# Reading a Binder Interface: A Minibinder on the Copper Chaperone PCu(A)C

## The starting design and how it sits

The target is the bacterial copper chaperone PCu(A)C, a protein that helps deliver copper to cytochrome oxidase. The binder is a minibinder of 93 residues.

Target sequence: MKLNDRITVLFAGLYFSFACNAIAAGESAFQIENPWVREAPPMASMLAGYLMIKNTTDSVAMLIGVSSPEFRKVEMHRTELVNGLARMARKESIEVPANGVLEFEPGSYHLMLMMPTTPLSTGDTVSFRFDFEGGRSLDVTAPVKRAESSN

Starting binder sequence: QKLFNSDKDIEAQAFLLMLFGGNADDKADEEEKKRKKKGLPFTDEDFIKIMLEVLKKEYPKFEKKMEKYGNKYDFLTEKEKKALKRLFKAVKQ

Computed backbone of the complex, before any changes:
């Protein structure tokens, strides 16, 4: 009887500790991954920003704003096709699916980064603040890079 | 409007229109709102006409800026250079 009770407590304790450790070591509610800004020629008045947002919660999140001190204005846009021509639609807010991702990638969602306060070149960094409904914010830095060269 | 029948180039078009599309999307949005308030349709053809009008004005400005900076287009991908040639052809007609 006593030996069985000790073994039972150890198994329950191990399983509970393993589950608690996995949850406690788990991901933040929202994560920004692979942020970057595409370098534009010096005469350009706007740049494009790209990233991925991961939502590890069971609830839909709402991205409601993005800002950066390196730009006078930041907007969220989505590219759509209209009879073969790209149309950029401004988004005031974007859903991040429960247990899902929101991708900002060329030809889809992107950050439109307007009127840089200083010239930006490959190797510079840009600071971003992402604001979510409910008061949560995330701060990240992103490298300025050229688009990947083909051969 | 066959000049814009290339779904393969959405990424390239998006970047180019960001660089020199000016306020074309804003103008299209404003016109669409006006027509909806009047109960009038806003078609794909209406959007394309607005875009072409703006691009005709904006493309020469972009070209002059590029000439001032030595006509260096190495910041564009090969897909984007091809898409630029197509847009240039459409605007110059």
């Amino acid at each position: 009887m006593k030996l069985n009770d000790r073994i039972t407590v150890l198994f329950a304790g191990l399983y509970f500790s393993f589950a608690c450790n996995a949850i406690a070591a788990g991901e933040s509610a929202f994560q920004i991954e692979n942020p970057w800004v595409r370098e534009a020629p010096p005469m350009a008045s706007m740049l494009a920003g790209y990233l991925m947002i991961k939502n590890t919660t069971d609830s839909v999140a709402m991205l409601i704003g993005v800002s950066s001190p390196e730009f006078r204005k930041v907007e969220m846009h989505r590219t759509e096709l209209v009879n073969g021509l790209a149309r950029m639609a401004r988004k005031e807010s974007i859903e991040v699916p429960a247990n899902g991702v929101l991708e900002f990638e060329p030809g889809s969602y992107h950050l439109m980064l307007m009127m840089p306060t200083t010239p930006l070149s490959t190797g510079d960094t840009v600071s971003f603040r992402f604001d979510f409904e409910g008061g949560r914010s995330l701060d990240v830095t992103a490298p300025v890079k050229r688009a990947e060269s083909s051969n | 409007q066959k000049l814009f029948n290339s779904d393969k180039d959405i990424e390239a078009q998006a970047f180019l229109l960001m660089l020199f599309g000016g306020n074309a999307d804003d103008k299209a949005d404003e016109e669409e709102k006006k027509r909806k308030k009047k109960g009038l349709p806003f078609t794909d053809e209406d959007f394309i006409k607005i875009m072409l009008e703006v691009l005709k004005k904006e493309y020469p400005k972009f070209e002059k800026k590029m000439e001032k900076y030595g006509n260096k287009y190495d910041f564009l991908t090969e897909k984007e250079k091809k898409a630029l040639k197509r847009l240039f052809k459409a605007v110059k007609q």

Every structure and every outcome below is computed; no binding has been measured.

The binder uses four helices and the loops between them. Helix 1 supplies much of the contact. Its Ile10 packs on the target's Thr79 and Leu81, its Gln13 side chain hydrogen-bonds to the backbone of the target's Gly84 and Ala86, and its Met18 sits against the target's Met46, Leu47 and Ala48. On helix 2, Asp25 hydrogen-bonds to the backbone of the target's Met88, while Asp29 and Glu32 form salt bridges with the target's Arg87. Helix 3 brings Phe47 to the target's Val82, Leu85 and Arg87, and Lys65, Met66 and Tyr69 to its Met43. Near the end of the chain, the backbone of Phe75 hydrogen-bonds to the target's Arg38, which also pairs with the binder's Glu80.

This design is the first current lead. Each mutant below carries several swaps at once, so its outcome belongs to the set.

## The Met88 edge and the methionine patch

The first mutant is D25Q + M51P + E80D, on helices 2, 3 and 4. D25Q + M51P + E80D is, by prediction, a loss for binding. The listed contacts barely register it: Gln25 still hydrogen-bonds to the backbone of the target's Met88, Pro51 still packs on its Leu85, and Asp80 keeps the salt bridge with its Arg38. Elsewhere, the binder's Met66 lets go of the target's Met43. One possible reason is that proline, which fits poorly inside a helix, strains helix 3. The starting design remains the current lead.

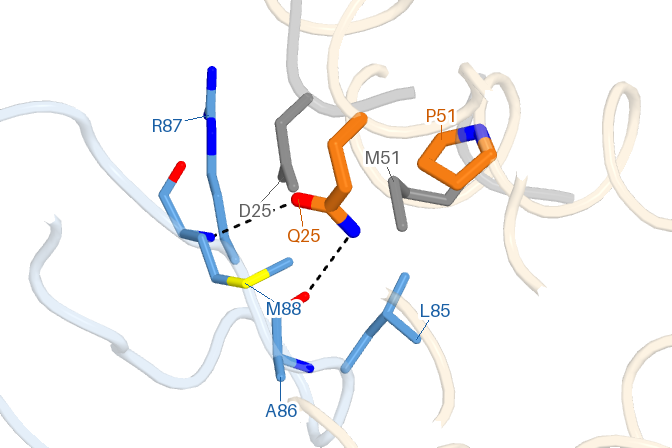
Close-up of D25Q and M51P, with the old side chains in gray, the new ones in orange and the target's Leu85, Ala86, Arg87 and Met88 in blue. Each close-up shows one of several predicted models, with close polar atoms joined by dashes; some don't hold up in repeat predictions, and the text doesn't count them.

The next mutant is M18L + D25T + F75M. Computed M18L + D25T + F75M vs. the current lead; predicted outcome negative for binding. Leu18 keeps all three of Met18's contacts, and Met75 spreads over the target's Glu39, Ala40, Pro41 and Arg146 while its backbone still bonds to Arg38. Thr25, however, hardly meets the target's Met88, where Asp25 had a hydrogen bond. Threonine's shorter reach may be part of the cost, though the other swaps could contribute. The lead does not change.

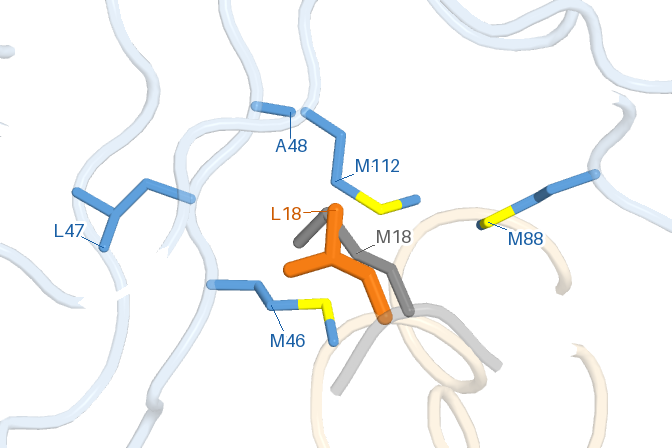
Close-up of M18L beside the target's Met46, Leu47, Ala48, Met88 and Met112.

F4Y + A14Y + K65L changes a loop residue, the middle of helix 1 and helix 3. Should F4Y + A14Y + K65L be made, recognition of the target is predicted to deteriorate badly. Tyr14 trades alanine's small contact with the target's Thr79 for packing on Met88 and His110, plus a hydrogen bond to His110. Against that, Tyr4 loses Phe4's hold on the target's Gly84 and Leu85, Leu65 moves from Met43 to Pro41, and the binder's Met66 and Tyr69 both leave Met43. The bulk of Tyr14 may disturb its surroundings, an inference the combined swaps cannot test. The starting design stays in place.

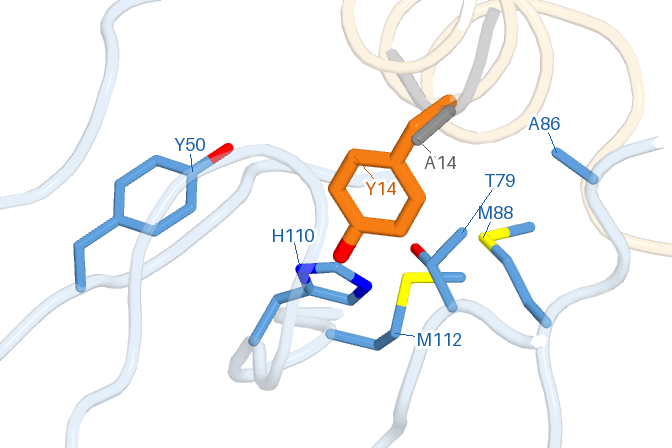
Close-up of A14Y with the target's Tyr50, Thr79, Ala86, Met88, His110 and Met112.

F15W + M18R + E80W alters two helix 1 positions and one on helix 4. F15W + M18R + E80W is, by prediction, a large loss for binding. The whole binder shifts on the target. Trp15 adds Leu47 and Ala48 to Phe15's contact with the target's Arg38, and Arg18 packs on Met46, Met88 and Met112. Trp80 gives up the salt bridge with the target's Arg38, and the binder's Phe4 loses Gly84 and Leu85. A likely factor is charge: tryptophan cannot replace Glu80's pairing, and Arg18 puts a positive charge among methionines. The lead is unchanged.

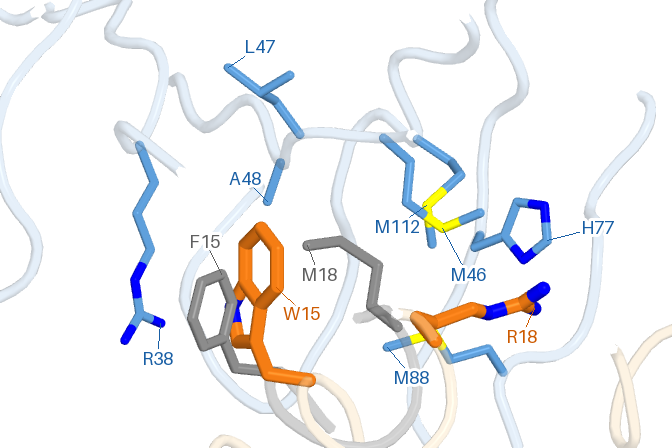
Close-up of M18R and F15W with the target's Arg38, Met46, Leu47, Ala48, His77, Met88 and Met112.

## The Val82–Arg87 stretch and the Pro41 loop

E11Y + F47I + T77S touches helix 1, helix 3 and a loop. Computed E11Y + F47I + T77S vs. the current lead; predicted outcome negative for binding. Tyr11 keeps Glu11's contact with the target's Pro106 and adds Gly107. Ile47 still packs on Val82 and Arg87 but loses Leu85. Residue 77 has only faint contact before and after. Around the target's Arg87, the binder's Asp25 gains a salt bridge as Glu32 loses its own. Isoleucine is smaller than phenylalanine and has no ring, which plausibly explains the thinner contact at position 47. The starting design remains the lead.

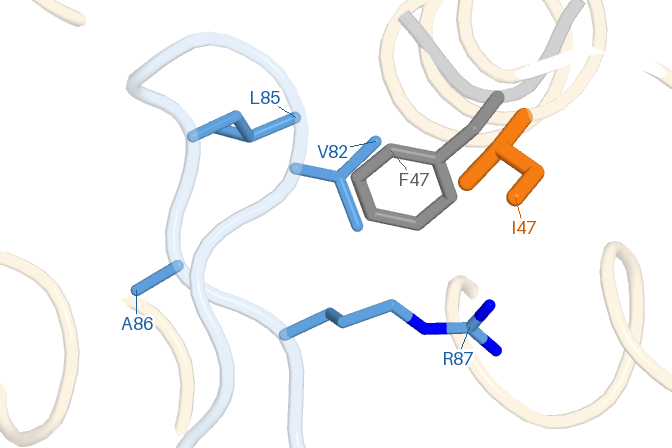
Close-up of F47I with the target's Val82, Leu85, Ala86 and Arg87.

N5H + F75Y + E78R comes next. Should N5H + F75Y + E78R be made, recognition of the target is predicted to continue essentially unaltered. Position 5 has no lasting contact with either side chain, and position 78 only grazes the target's Ser150 in both forms. Tyr75 keeps the backbone hydrogen bond to the target's Arg38 and widens its packing from Pro41 to Glu39, Ala40, Pro42 and Arg146. Tyrosine retains phenylalanine's aromatic ring, which may be why the site tolerates it. With no predicted advantage, the mutant is not carried forward.

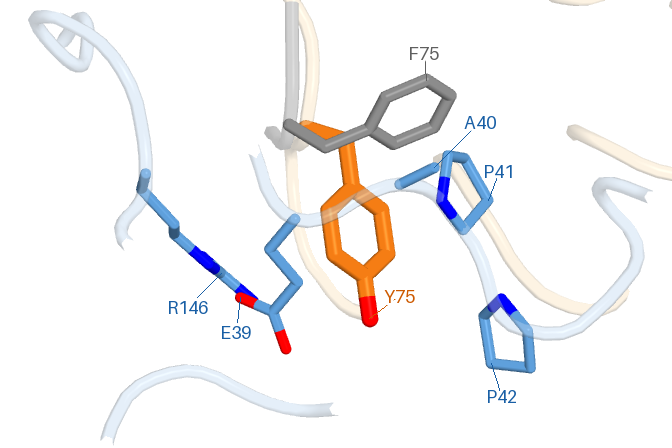
Close-up of F75Y with the target's Glu39, Ala40, Pro41, Pro42 and Arg146.

## The middle of helix 1 and its neighbors

E11D + A14M + Y69H puts two swaps on helix 1 and one on helix 3. E11D + A14M + Y69H is, by prediction, a loss for binding. Asp11 still packs on the target's Pro106, and His69 still packs on its Met43. Met14 leaves Thr79 for the target's Tyr50, Met88 and His110. The binder's Phe4 loses Gly84, while its Leu19 gains Pro41. This exchange of contacts does not explain the result clearly; more packing by residue 14 is evidently not enough to rescue the set. The starting design stays the lead.

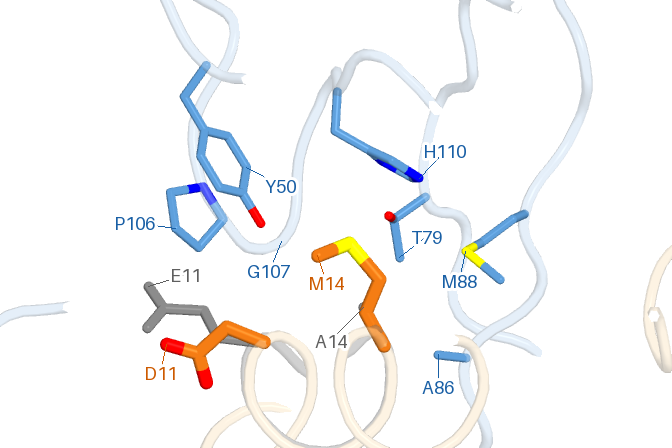
Close-up of A14M and E11D with the target's Tyr50, Thr79, Ala86, Met88, Pro106, Gly107 and His110.

A14V + E32I + D44N spans helices 1, 2 and 3. Computed A14V + E32I + D44N vs. the current lead; predicted outcome negative for binding. Val14 still packs on the target's Thr79 and Asn44 on its Val82. Ile32 has no steady contact, whereas Glu32 formed a salt bridge with the target's Arg87. Three helix 1 and loop contacts also go: Phe4 with Gly84, Ile10 with Thr79, and Gln13 with Leu85. The lost charge at position 32 is a reasonable suspect, since isoleucine cannot pair with arginine. The lead is unchanged.

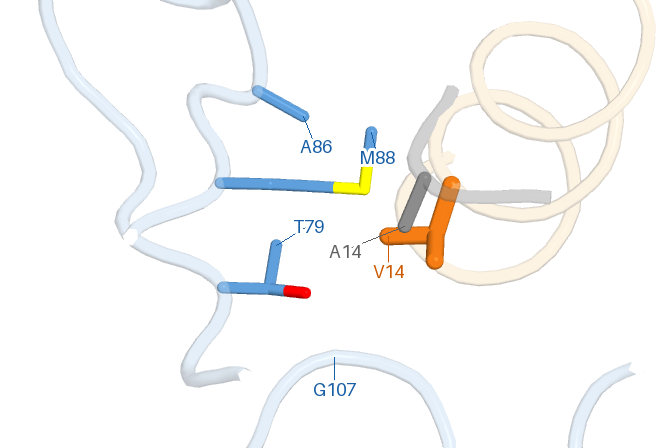
Close-up of A14V with the target's Thr79, Ala86, Met88 and Gly107.

L17I + D25N + E80D follows, on helices 1, 2 and 4. Should L17I + D25N + E80D be made, recognition of the target is predicted to improve. Ile17 packs on the target's Met88 instead of its Ala86. Asn25 keeps both the hydrogen bond to the Met88 backbone and the packing there, and Asp80 keeps the salt bridge with Arg38. The binder's Asp74 and Thr77 now pack on the target's Arg146 and Ala147. Asparagine is neutral but still polar enough to hydrogen-bond, which may suit this site; the share of each swap is unknown. This mutant becomes the current lead, with Ile17, Asn25 and Asp80.

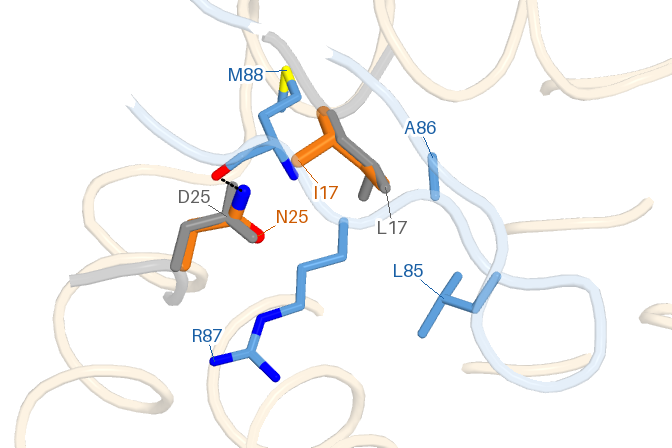
Close-up of D25N and L17I with the target's Leu85, Ala86, Arg87 and Met88.

Q13M + A14S + D80S is built on that new lead. Q13M + A14S + D80S is, by prediction, a large loss for binding. The model does not settle on a reliable placement for this mutant, so its new contacts cannot be read. What is at stake is clear from the lead: Gln13 hydrogen-bonds to the backbone of the target's Gly84 and Ala86, and Asp80 forms a salt bridge with its Arg38. Methionine is a poor substitute for the first and serine, being uncharged, for the second, a plausible reason for the drop. The lead of Ile17, Asn25 and Asp80 stands.

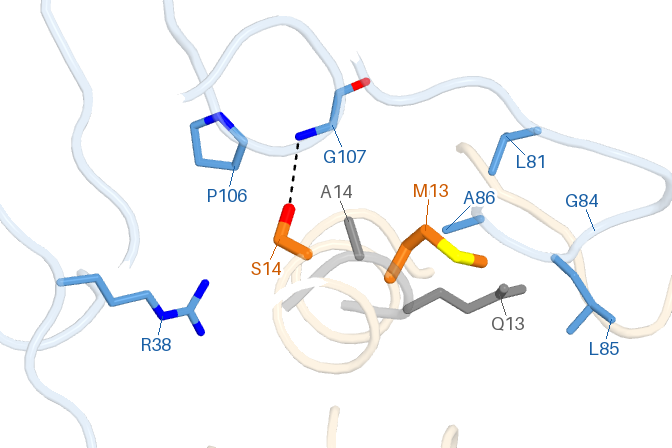
Close-up of Q13M and A14S with the target's Arg38, Leu81, Gly84, Leu85, Ala86, Pro106 and Gly107.

## Arg38, Val82 and the loops beside them

D7V + F15L + D29E changes two helix 1 residues and one on helix 2. Computed D7V + F15L + D29E vs. the current lead; predicted outcome strongly negative for binding. Val7 loses Asp7's contact with the target's Leu81. Leu15 still packs on Arg38. Glu29 only brushes the target's Arg87 and its neighbors, although Asp29 made a salt bridge there. Glutamate has the same charge but a longer side chain, so size may matter here. The binder's Met66, Tyr69 and Asp74 also lose contacts. The lead is kept.

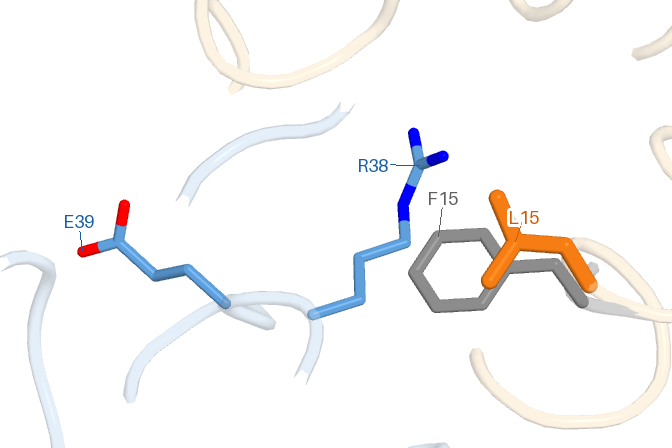
Close-up of F15L with the target's Arg38 and Glu39.

N5R + D44N + K65V is the next set. Should N5R + D44N + K65V be made, recognition of the target is predicted to deteriorate. Arg5 finds no steady partner, just like Asn5. Asn44 still packs on the target's Val82, and Val65 on its Met43. The changes lie elsewhere: the binder's Ala14, Met18 and Met66 lose Thr79, Met112 and Met43 respectively, while its Tyr73 gains Pro42. The contacts do not show which swap is responsible. The lead is unchanged.

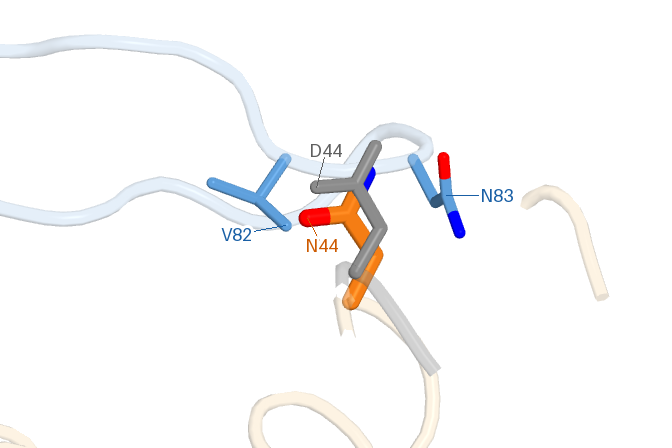
Close-up of D44N with the target's Val82 and Asn83.

F15V + F42M + D44E alters helix 1, a loop and helix 3. F15V + F42M + D44E is, by prediction, a large loss for binding. Again the model offers no dependable placement, so the new contacts say nothing. In the lead, Phe15 packs on the target's Arg38, Asp44 packs on its Val82, and Phe42 only skims its Arg87. Valine lacks the bulk and ring of phenylalanine, which could weaken the Arg38 contact, but this remains a guess. The lead stays as it was.

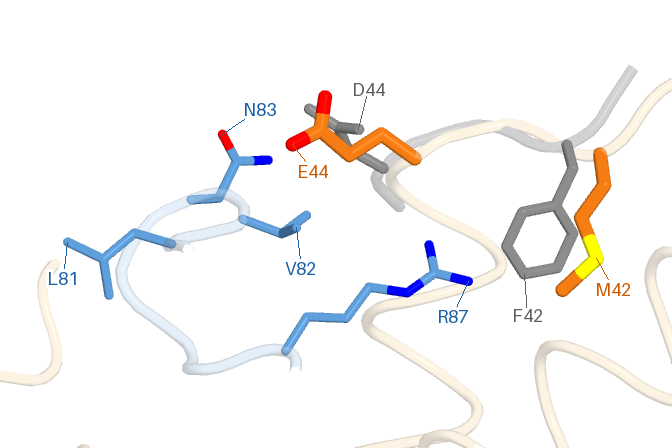
Close-up of D44E and F42M, the variant laid onto the earlier design's pose, with the target's Leu81, Val82, Asn83 and Arg87.

F15D + I17M + M51V returns to helix 1 and helix 3. Computed F15D + I17M + M51V vs. the current lead; predicted outcome strongly negative for binding. Asp15 gains a salt bridge with the target's Arg38, and Val51 keeps Leu85. Met17, though, has only a faint hold on Met88, where Ile17 packed firmly, and the binder's Asp74 loses its salt bridge with the target's Arg146. One new charge pair evidently does not make up for the rest, perhaps because aspartate lacks phenylalanine's bulk. The lead does not change.

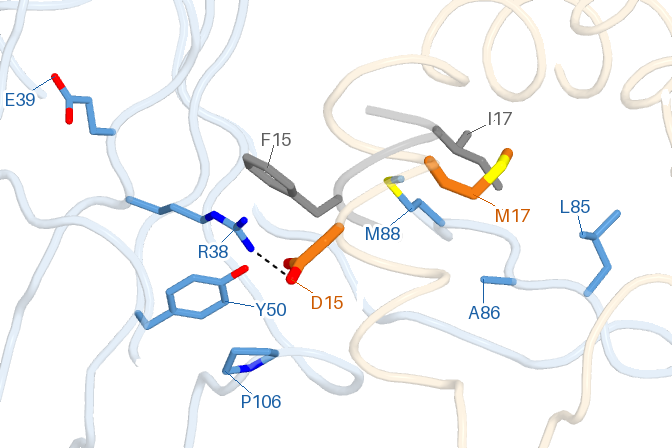
Close-up of F15D and I17M with the target's Arg38, Glu39, Tyr50, Leu85, Ala86, Met88 and Pro106.

I10L + D44M + F75L is tried next. Should I10L + D44M + F75L be made, recognition of the target is predicted to deteriorate badly. Leu10 swaps the target's Gly107 for Ala86 while keeping Thr79 and Leu81. Met44 adds Asn83 to Val82, and Leu75 reaches Glu39, Ala40 and Arg146 as well as Pro41. The binder's Ala14 and Asp74 lose Thr79 and Arg146. These modest changes do not account for so large a drop. The lead is kept.

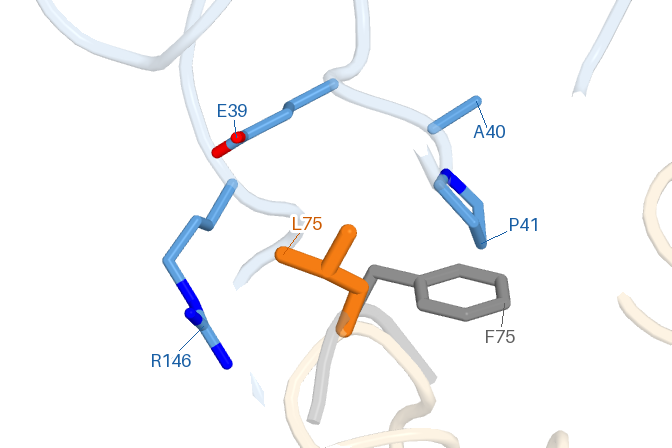
Close-up of F75L with the target's Glu39, Ala40, Pro41 and Arg146.

## Helix 1, Glu39 and the Ser45 backbone

A14E + F15Y + Y73K places two swaps on helix 1 and one in the loop before helix 4. A14E + F15Y + Y73K is, by prediction, a gain for binding. Glu14 replaces alanine's lone contact with Thr79 by hydrogen bonds to the target's Tyr50, Thr79 and His110 and to the backbone of Gly107. Tyr15 still packs on Arg38 and adds a side-chain hydrogen bond to the backbone of Glu39. Lys73 forms a salt bridge with Glu39, where Tyr73 had no steady contact. The backbones of the binder's Met18 and Leu19 also pair with the target's Ser45 and Met46, although Asp74 loses its salt bridge with Arg146. The added polar and charged partners probably help, with no way to rank them. This mutant is the new current lead, adding Glu14, Tyr15 and Lys73.

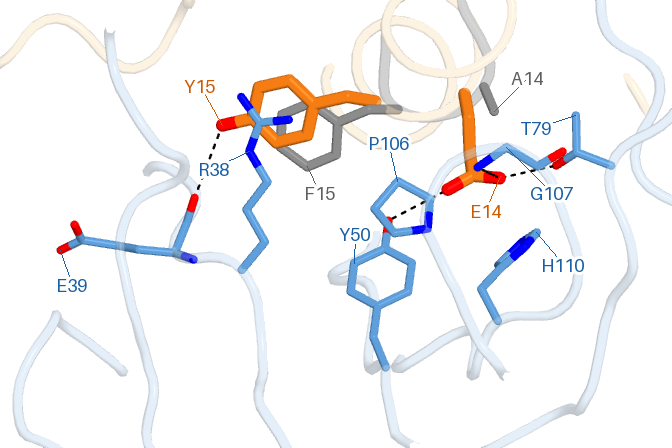
Close-up of A14E and F15Y with the target's Arg38, Glu39, Tyr50, Thr79, Pro106, Gly107 and His110.

F20H + G22F + F75M works from that lead. Computed F20H + G22F + F75M vs. the current lead; predicted outcome strongly negative for binding. Phe22 packs on the target's Met46, His77, Met88 and Met112, but the backbone hydrogen bond from Gly22 to Ser45 disappears, as do the backbone pairings of Met18 and Leu19. His20 loses a faint touch on Ser45, and Met75 adds Arg146. Glycine has no side chain, so the bulk of phenylalanine may push this segment out of register. The lead remains.

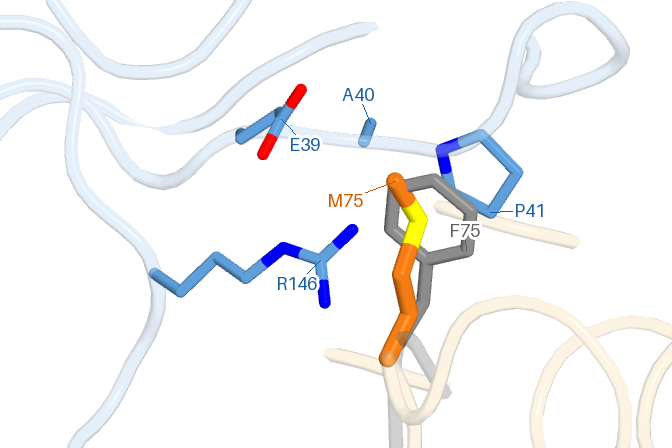
Close-up of F75M with the target's Glu39, Ala40, Pro41 and Arg146.

I10L + L19Y + K65R covers both ends of helix 1 and a site on helix 3. Should I10L + L19Y + K65R be made, recognition of the target is predicted to deteriorate badly. Leu10 loses the target's Glu80 and gains Ala86. Tyr19 packs on Pro41 and Ala44 but no longer bonds to Ser45 through its backbone, and Met18 loses its backbone pairings too. Arg65 barely meets Met43, and Glu14 no longer packs on Met88. Tyrosine's greater size at position 19 may disrupt the pairing, though the other swaps could share the blame. The current lead is retained.

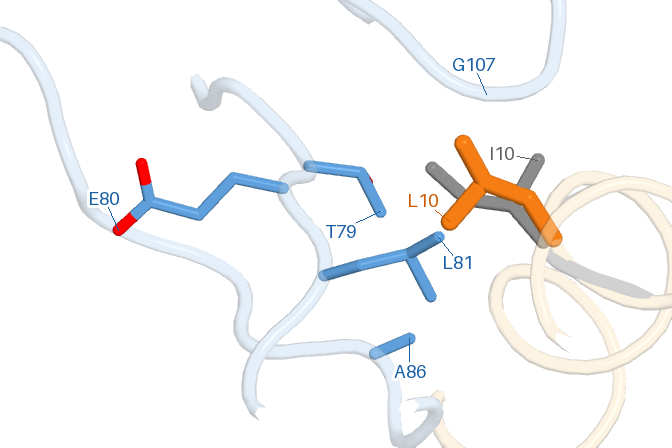
Close-up of I10L with the target's Thr79, Glu80, Leu81, Ala86 and Gly107.

## The complete interface

The overall best is the lead carrying A14E + F15Y + L17I + D25N + Y73K + E80D. It is predicted to bind far better than the starting design, and its modelled interface is a confident one.

Final binder sequence: QKLFNSDKDIEAQEYLIMLFGGNANDKADEEEKKRKKKGLPFTDEDFIKIMLEVLKKEYPKFEKKMEKYGNKKDFLTEKDKKALKRLFKAVKQ

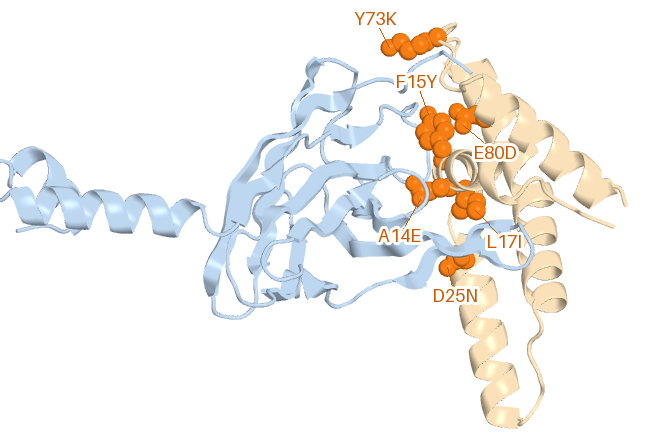
The whole final complex, with the target in pale blue, the binder in pale orange and the side chains that differ from the start as orange spheres.

## What this target wants from a binder

The predictions favor a helix 1 that mixes greasy and polar residues. At position 14, glutamate suits the polar group of Tyr50, Thr79 and His110; tyrosine, methionine, valine and serine all sit in losing sets. At 15, tyrosine is favored beside Arg38 and Glu39, while tryptophan, leucine, valine and aspartate all accompany large losses. Isoleucine is favored at 10 and 17, and Gln13 is worth keeping for its bonds to the target's backbone.

Around Met88 and Arg87, the predictions favor a side chain at 25 that can hydrogen-bond, with asparagine in the best design, and acids at 29 and 32. At 80, an acid answers Arg38: aspartate appears in both a losing and a winning set, but uncharged tryptophan and serine only in large losses. Lys73 offers the matching positive charge to Glu39.

On helix 3, Phe47 covers Val82 to Arg87. Asp44 and Lys65 are best left alone, since every replacement falls in a losing set, though the contacts do not show why. At 75, an aromatic residue looks safest: tyrosine is tolerated, whereas methionine and leucine appear only in losing sets.

The things to avoid are uncharged residues where a salt bridge exists, a positive charge at 18 among the methionines, and bulk at 19 or 22, where the backbone meets Ser45. Because swaps always came in groups, each of these lessons is a predicted tendency, not an isolated effect.